# Nanobody mutations against the InsJ-like helix-turn-helix domain

The target is the insertion element IS150 protein InsJ-like helix-turn-helix domain-containing protein from Lactobacillaceae.

Target sequence, possibly one domain of the protein: MKDGRKTTKIERIEIAEWTIAKNKQYAAAMKHFNVSHGQVYSWVRKYEQHGPEALADRRGKNKEQKGELTENEKKDLEIKRLRARLEYVSS

Starting nanobody, numbered sequentially rather than by an antibody scheme: QVQLVESGGGLVQAGGSLRLSCAASGSISSFNTLGWYRQAPGKQRELVAAIFSLGATEYADSVKGRFTISRDNAKNTVYLQMNSLKPGDTAVYYCNLRNFGSGGREDYWGQGTQVTVSS

The two are predicted to dock like this:
């Protein structure tokens, strides 16, 4: 999977909100903002679950939080798989 | 084409309040981002506050808790309530409306309104 471009917090909020307003048409968001599917999917998920503050820049760290985060990570991977299939078909 | 006119600036004593208004010549309800920026002499223009299409807001750290952005879609007006003003808030304040159409990002800017905070 290609790495996405760098973005700012403000830009990530704008992209997440635009995508939600467009009924989560991720392929359209990817083209419109020149970002990867993984980026826009992650930003929308974080925005909906934790609000705009979750889109701030953070250093990558191993998460030692309990199974709730692990379950969310599994759901993320599954959704990414489904969206990758959709992206392939729509491109 | 949307034109923006800011008003409400002026001279105010430190600790005082001002309410800035940005009147748009057309509907603001379809814009993705409504914002206030400021520029002090010798400095780059910086974001002060933004309100996004789904209602999220973002503020510069220096103004959090003191400034509030709001909108009135019926009047096509964006507001910035500025409380507990400090001399460091002295700047020209600009209204910005931003959209993302088929031709990419579109920004509309006002002419700016001066805010001067005396100590």
């Amino acid at each position: 999977m290609k790495d996405g471009r760098k973005t700012t917090k403000i830009e990530r909020i704008e992209i997440a909100e635009w995508t939600i307003a467009k009924n989560k048409q991720y392929a359209a968001a990817m083209k419109h903002f020149n970002v990867s599917h993984g980026q826009v999917y992650s930003w929308v998920r974080k925005y909906e679950q934790h609000g705009p503050e979750a889109l701030a820049d953070r250093r990558g760290k191993n998460k030692e939080q309990k199974g709730e985060l692990t379950e969310n990570e599994k759901k993320d991977l599954e959704i990414k798989r489904l969206r990758a299939r959709l992206e392939y078909v729509s491109s | 084409q949307v034109q923006l006119v800011e008003s409400g600036g002026g001279l105010v004593q430190a600790g005082g309040s001002l309410r800035l208004s940005c009147a748009a010549s057309g509907s603001i309800s379809s814009f993705n981002t409504l914002g206030w920026y400021r520029q002090a002499p010798g400095k780059q223009r910086e974001l002060v506050a933004a309100i996004f299409s789904l209602g999220a807001t973002e503020y510069a750290d220096s103004v959090k808790g003191r400034f509030t952005i709001s909108r009135d879609n019926a009047k096509n007006t964006v507001y910035l309530q500025m409380n507990s003003l400090k001399p460091g808030d002295t700047a020209v304040y600009y209204c910005n409306l931003r959209n993302f159409g088929s031709g990419g990002r579109e920004d509309y800017w006002g002419q700016g309104t001066q805010v001067t905070v005396s100590s």

All structures and binding effects described here were computed, and none was measured.

## The CDR2 loop

The first variant, F52→I in the binder's CDR2, was predicted to diminish binding relative to the starting nanobody, which served as the first reference. The mutation replaced an aromatic ring with a branched aliphatic side chain. Neither design could be placed reliably on the target, so no contact explained the difference.

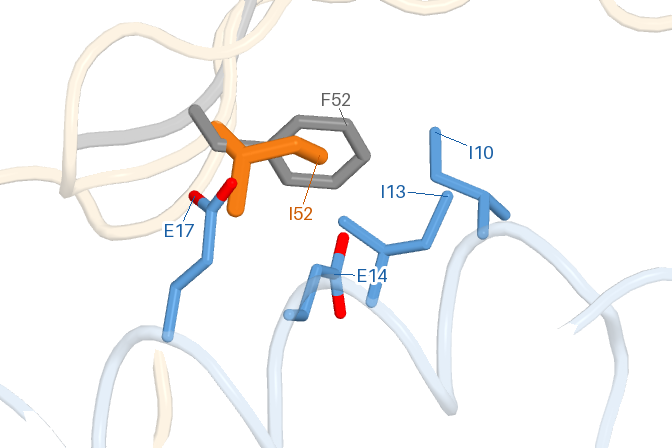
F52→I near target I10, I13, E14 and E17, with the old binder overlaid on the new pose, the old side chain gray, the new one orange and target residues blue. Each close-up shows one of several predicted models, with close polar atoms joined by dashes; the description keeps to bonds found in a majority of the models.

L54→T/A56→M/G104→T was computed to be unfavorable. It made CDR2 position 54 more polar, enlarged position 56 and removed a flexible glycine from CDR3. The binding mode remained uncertain, and the three effects could not be separated.

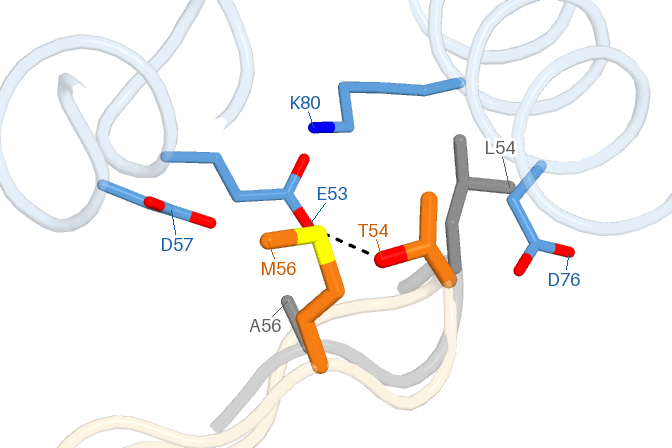
L54→T/A56→M with target E53, D57, D76 and K80, the old binder overlaid on the new pose.

With F52→V, the nanobody was less likely to bind, by the model. Valine, like isoleucine, offers less hydrophobic surface than phenylalanine, but without a dependable pose that explanation was only a guess.

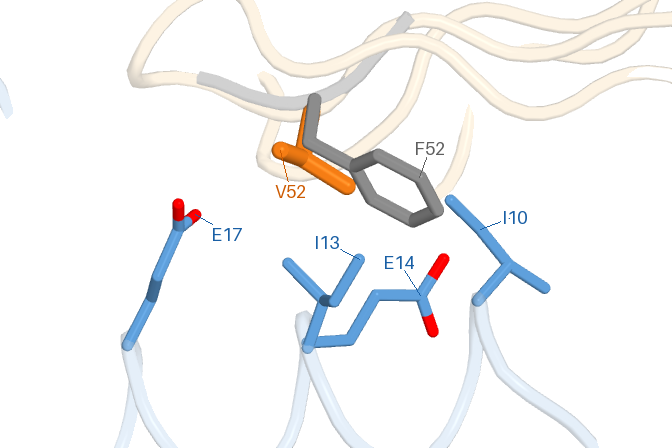
F52→V with target I10, I13, E14 and E17, the old binder overlaid on the new pose.

F52→K/A56→W was predicted to diminish binding. Putting a charge at position 52 and a large ring at 56 still left the nanobody without a well-defined site.

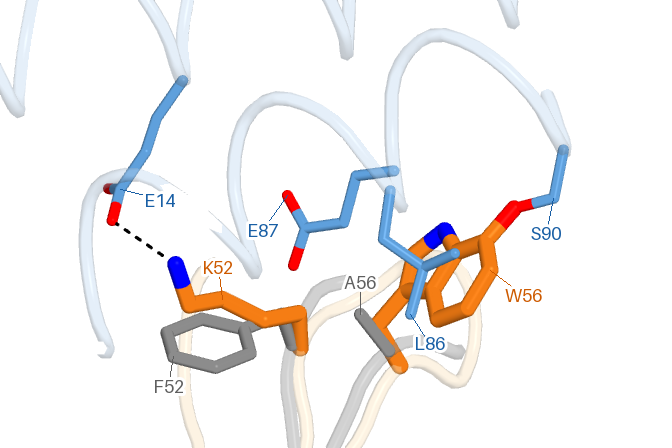
F52→K/A56→W with target E14, L86, E87 and S90, the old binder overlaid on the new pose.

S53→Q/A56→S was predicted to boost binding greatly, and it became the reference. A well-defined complex appeared for the first time. Binder Q53 packed against target E17, W18 and A21 and formed a backbone hydrogen bond with E17. Binder S56 also hydrogen-bonded to that glutamate, using a hydroxyl that alanine lacks. Together they plausibly anchored CDR2 on the target helix, although neither mutation was tested alone.

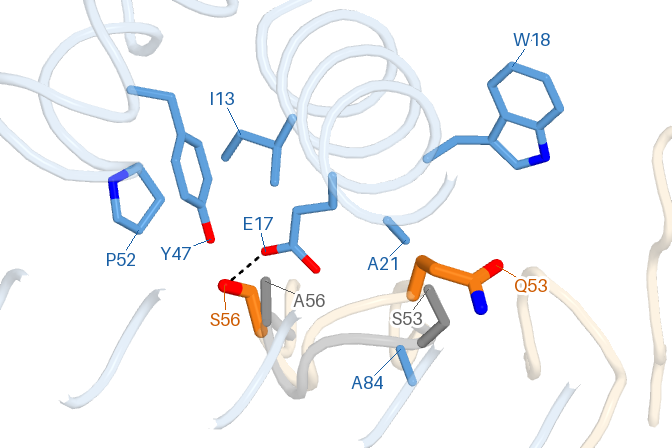
S53→Q/A56→S with target I13, E17, W18, A21, Y47, P52 and A84, the old binder overlaid on the new pose.

E58→S, at the end of CDR2, was computed to be unfavorable. The glutamate had formed a salt bridge with target K9 and packed against target I10 and I13, whereas serine only grazed I10. Binder L54 also lost its packing on target K80. These losses apparently outweighed any relief from removing a negative charge near target E53.

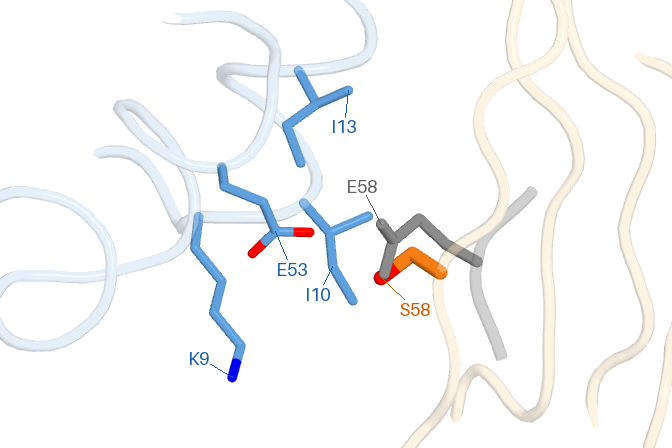
E58→S with target K9, I10, I13 and E53.

## CDR3 and the neighboring loops

S29→P/F100→R/S102→R made the nanobody more likely to bind, by the model, and all three mutations were carried forward. In CDR3, F100 had rested against target W18, H32 and F33. R100 still packed on F33, but added salt bridges to target E11 and E14 and a backbone hydrogen bond with H32. Arginine suits such a site because its long stalk can pack while its tip pairs with acids. R102 only brushed target K31 and H32, and P29 in CDR1 made no lasting contact.

The pose also shifted. Binder F31 gained packing on target E17 and W18, and S56 on target P52. Packing was lost between binder N32 and target W18, binder L47 and target I10, and binder Q53 and target E17. The new salt bridges were an attractive explanation, but the gain belonged to the three mutations together.

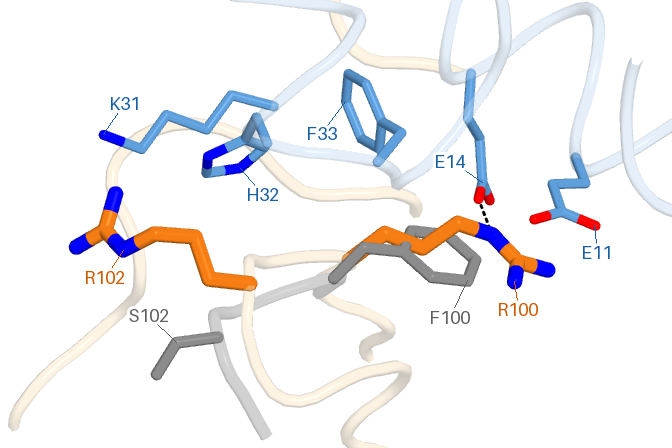
F100→R/S102→R with target E11, E14, K31, H32 and F33, the old binder overlaid on the new pose.

E58→S, tried on this new reference, was predicted to diminish binding. Serine hydrogen-bonded to target K9, but gave up the salt bridge and the packing on K9 and target I13. Binder R98 lost its salt bridge to target E14, while F52, L54 and R102 gained some packing. Two backgrounds now suggested that position 58 benefited from glutamate's charge and reach.

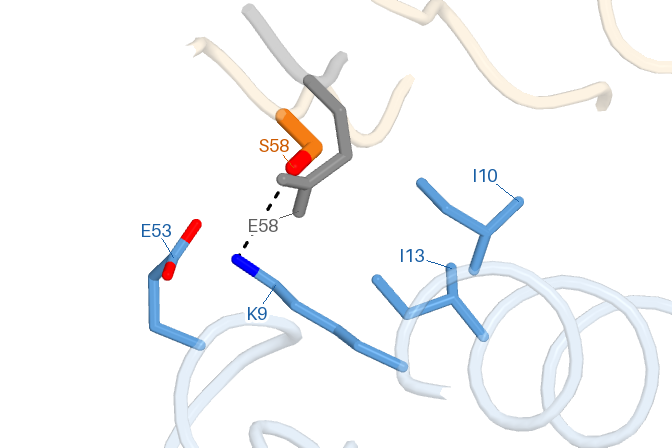
E58→S in the updated reference, with target K9, I10, I13 and E53.

P29→S/S56→G/G101→L was computed to be strongly unfavorable, and the nanobody no longer had a reliable pose. Of the three original residues, S56 had been the most engaged, hydrogen-bonding to target E17 and Y47 and packing on target P52. Glycine removed its hydroxyl. However, P29 and G101, despite making little or no contact, could have mattered through loop shape.

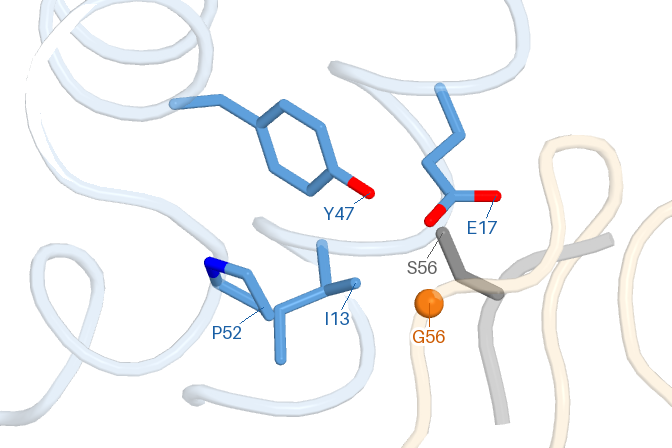
S56→G with target I13, E17, Y47 and P52.

Q53→G/S56→F/G101→E left the nanobody far less likely to bind, by the model, and its position on the target became uncertain. Q53 had packed on target Y88, which glycine has no side chain to reach. Phenylalanine could not supply the side-chain hydrogen bonds of S56, and E101 added negative charge to a loop facing acidic target residues. Any of these might have contributed.

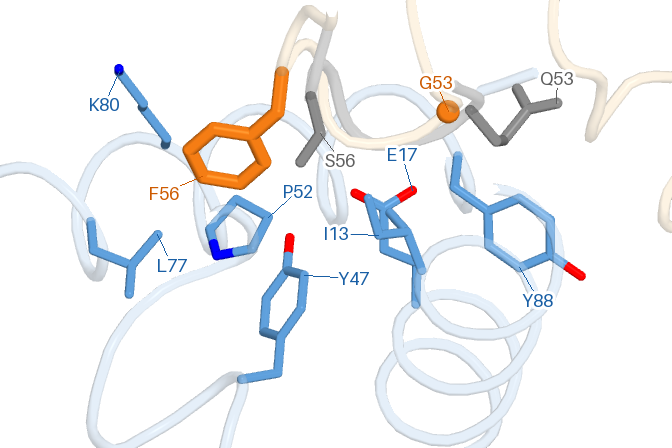
Q53→G/S56→F with target I13, E17, Y47, P52, L77, K80 and Y88.

G101→P was computed to be favorable and joined the reference. Proline, like the glycine before it, made only glancing contact with target H32, so the informative changes lay elsewhere. Binder R102 now packed on H32, and G103 formed a hydrogen bond with it, backbone to backbone. Binder S56 gained a backbone hydrogen bond with target E17, while E58 lost its packing on target I13. Proline restricts backbone rotation and may have held CDR3 in a shape that fitted against H32.

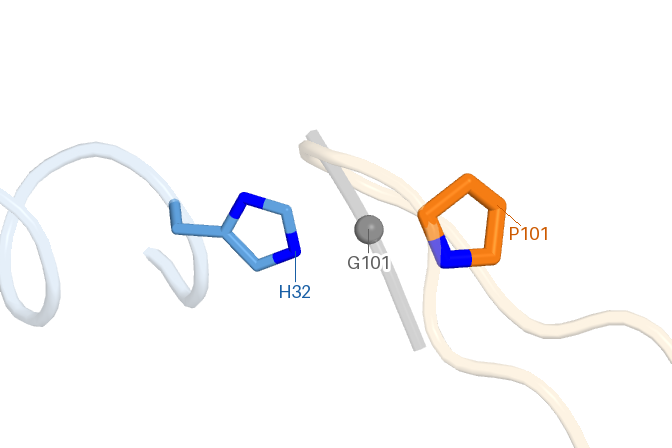
G101→P with target H32.

## The aromatic side chains of CDR1 and CDR2

F31→Y/T33→V/G103→A was predicted to diminish binding sharply. Binder F31 had packed against target E17, W18, A21 and Y88. Tyrosine added a hydrogen bond to E17 but lost the contacts with A21 and Y88. Valine, though close to threonine in size, lacked the hydroxyl with which binder T33 had bonded to target E14. A103 lost the backbone bond to target H32, perhaps because alanine permits fewer conformations than glycine. Three small chemical changes thus disturbed all three sites, with no single one identifiable as the cause.

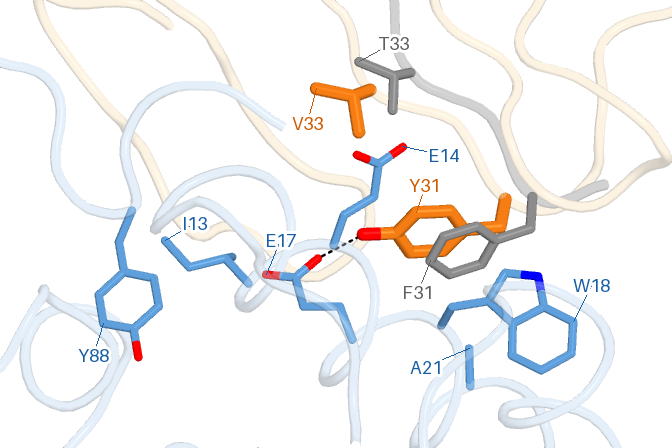
F31→Y/T33→V with target I13, E14, E17, W18, A21 and Y88.

F52→P/S56→G was computed to be unfavorable. Binder F52 had packed on target I10, I13 and E14, and proline kept those contacts and added E17. G56 retained a backbone hydrogen bond with E17 but lost serine's other bonds to E17 and target Y47, along with the packing on target P52. Among other rearrangements, binder L54 gained a backbone bond with target K80, and E58 lost its salt bridge to target K9. The pose survived without the serine hydroxyl, but the lost polar contacts may have lowered the predicted binding.

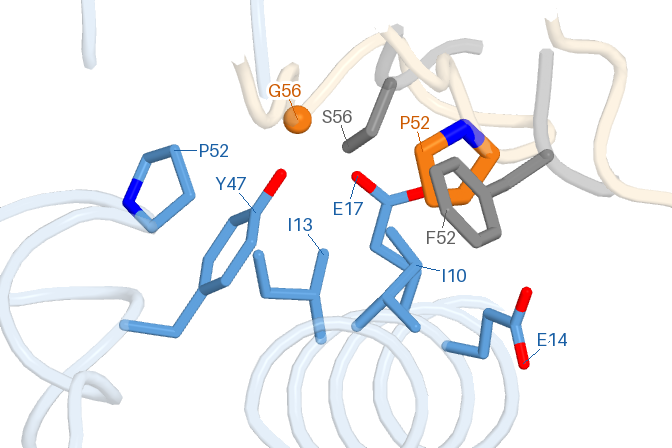
F52→P/S56→G with target I10, I13, E14, E17, Y47 and P52.

## Contacts around target E14 and E17

S56→L/R100→H made the nanobody much less likely to bind, by the model. Leucine packed on target Y47 and P52 but made none of serine's hydrogen bonds. Histidine kept the contacts with target H32 and F33 and hydrogen-bonded to target E14. Being shorter than arginine and mostly neutral, it missed target E11 and formed neither salt bridge. Both of the binder's main polar anchors were therefore altered at once.

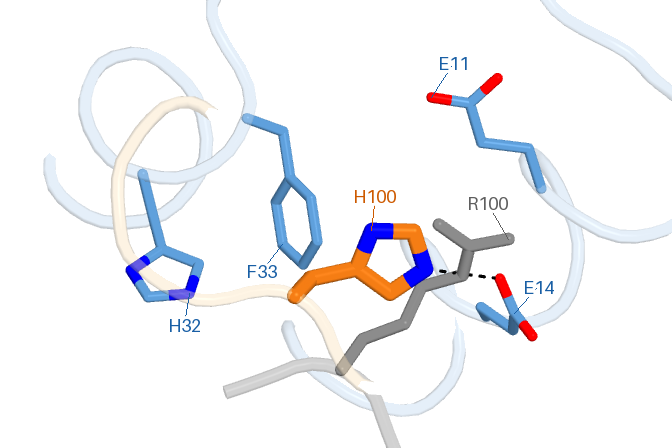
R100→H with target E11, E14, H32 and F33.

F52→G/L54→R was computed to be highly unfavorable, and no reliable complex remained. Glycine removed the ring that had covered target I10 and I13. Binder L54 had packed against target E17, I20, A84 and R85. Arginine there would bring a positive charge to a partly hydrophobic site that already held one, so either mutation could have been disruptive.

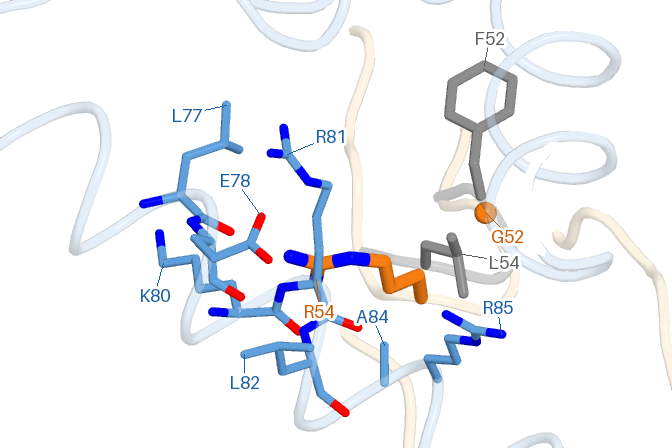
F52→G/L54→R with target L77, E78, K80, R81, L82, A84 and R85, the variant overlaid on the earlier pose.

T33→R/R100→H/G103→N was predicted to diminish binding. Binder R33 formed a salt bridge with target E14 in place of threonine's hydrogen bond and packing. H100 again lacked the salt bridges to target E11 and E14. N103 preserved the backbone bond to target H32, so that contact did not strictly require glycine. A positive charge supplied from CDR1 apparently did not make up for what was lost.

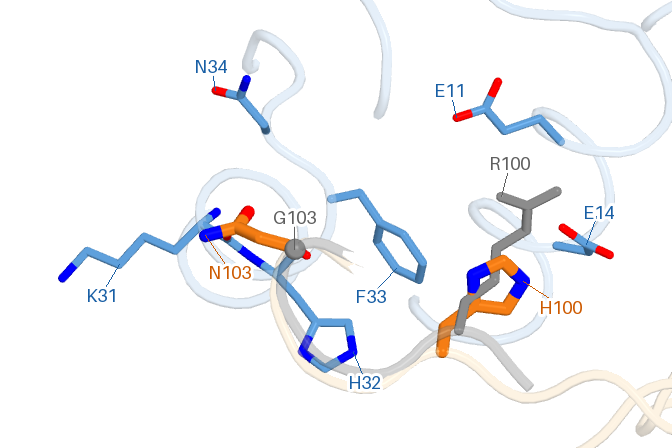
R100→H/G103→N with target E11, E14, K31, H32, F33 and N34.

With F31→I/T33→H/G103→T, predicted binding was greatly diminished and the pose became uncertain. The variant removed the CDR1 ring that had lain on target W18 and Y88, put a larger residue beside target E14, and placed a branched side chain where CDR3 met target H32. Lost packing, crowding and backbone strain were all possible causes.

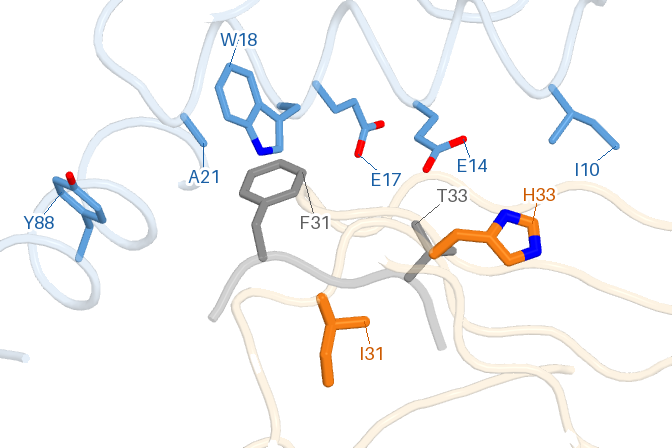
F31→I/T33→H with target I10, E14, E17, W18, A21 and Y88.

R98→Y/R102→N, both in CDR3, was computed to be unfavorable. Tyrosine packed on target E14 and hydrogen-bonded to it, replacing the R98 salt bridge. Binder T33 lost its contacts with E14, and R100 its packing on target E11, suggesting that the ring disturbed its neighbors. N102 removed a positive charge near target K31, but also gave up the packing on K31 and most of the contact with target H32.

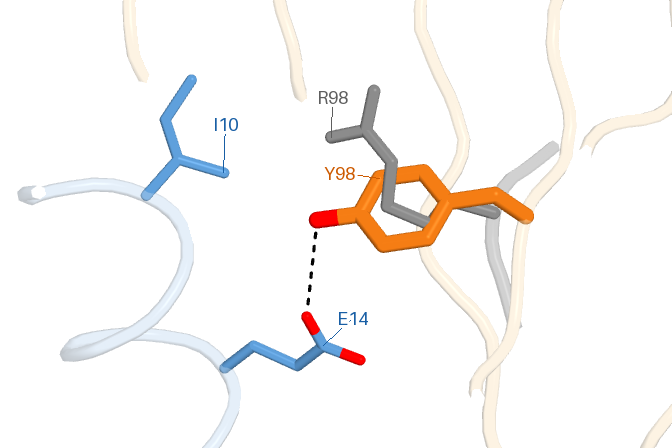
R98→Y with target I10 and E14.

F52→R was predicted to diminish binding severely, and the nanobody lost its well-defined pose. Here the effect could be assigned to a single mutation. Although target E14 was nearby, phenylalanine had also covered target I10 and I13. A charged side chain probably fitted that hydrophobic surface poorly, and E14 was already paired with binder R98 and R100.

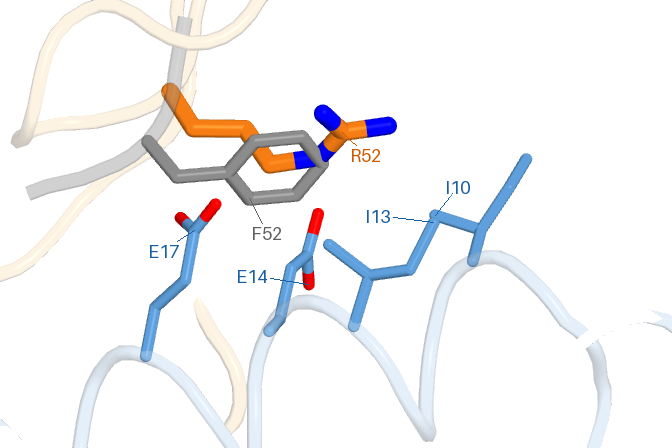
F52→R with target I10, I13, E14 and E17.

## The whole interface

The best design was the last reference, S29→P/S53→Q/A56→S/F100→R/G101→P/S102→R. It had a confidently modelled interface and was far more likely to bind than the starting nanobody, by the model.

Final sequence: QVQLVESGGGLVQAGGSLRLSCAASGSIPSFNTLGWYRQAPGKQRELVAAIFQLGSTEYADSVKGRFTISRDNAKNTVYLQMNSLKPGDTAVYYCNLRNRPRGGREDYWGQGTQVTVSS

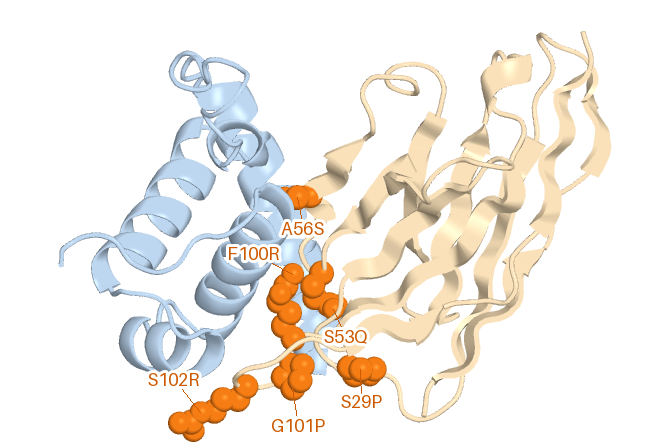
The final complex, with the target pale blue, the binder pale orange and side chains that differ from the start as orange spheres.

The predictions favored a binder that surrounded the target's glutamates with polar partners. Binder R100 paired with target E11 and E14, while R98 and the T33 hydroxyl also engaged E14. Target E17 was held by backbone hydrogen bonds involving binder Q53, L54 and S56, and the small hydroxyl side chain at 56 reached both E17 and target Y47. An acid at binder position 58 complemented target K9.

Hydrophobic side chains were favored alongside these contacts: binder F52 on target I10 and I13, F31 on target W18, A21 and Y88, and L54 on target I20 and A84. In CDR3, proline at 101 was favored, apparently because it helped R102 and G103 settle against target H32.

The clearest changes to avoid, each tested alone, were arginine at binder position 52 and serine at 58. Evidence from combined mutations also argued against removing the hydroxyl at 33 or 56, replacing F31 or L54, and exchanging the CDR3 arginines for neutral residues.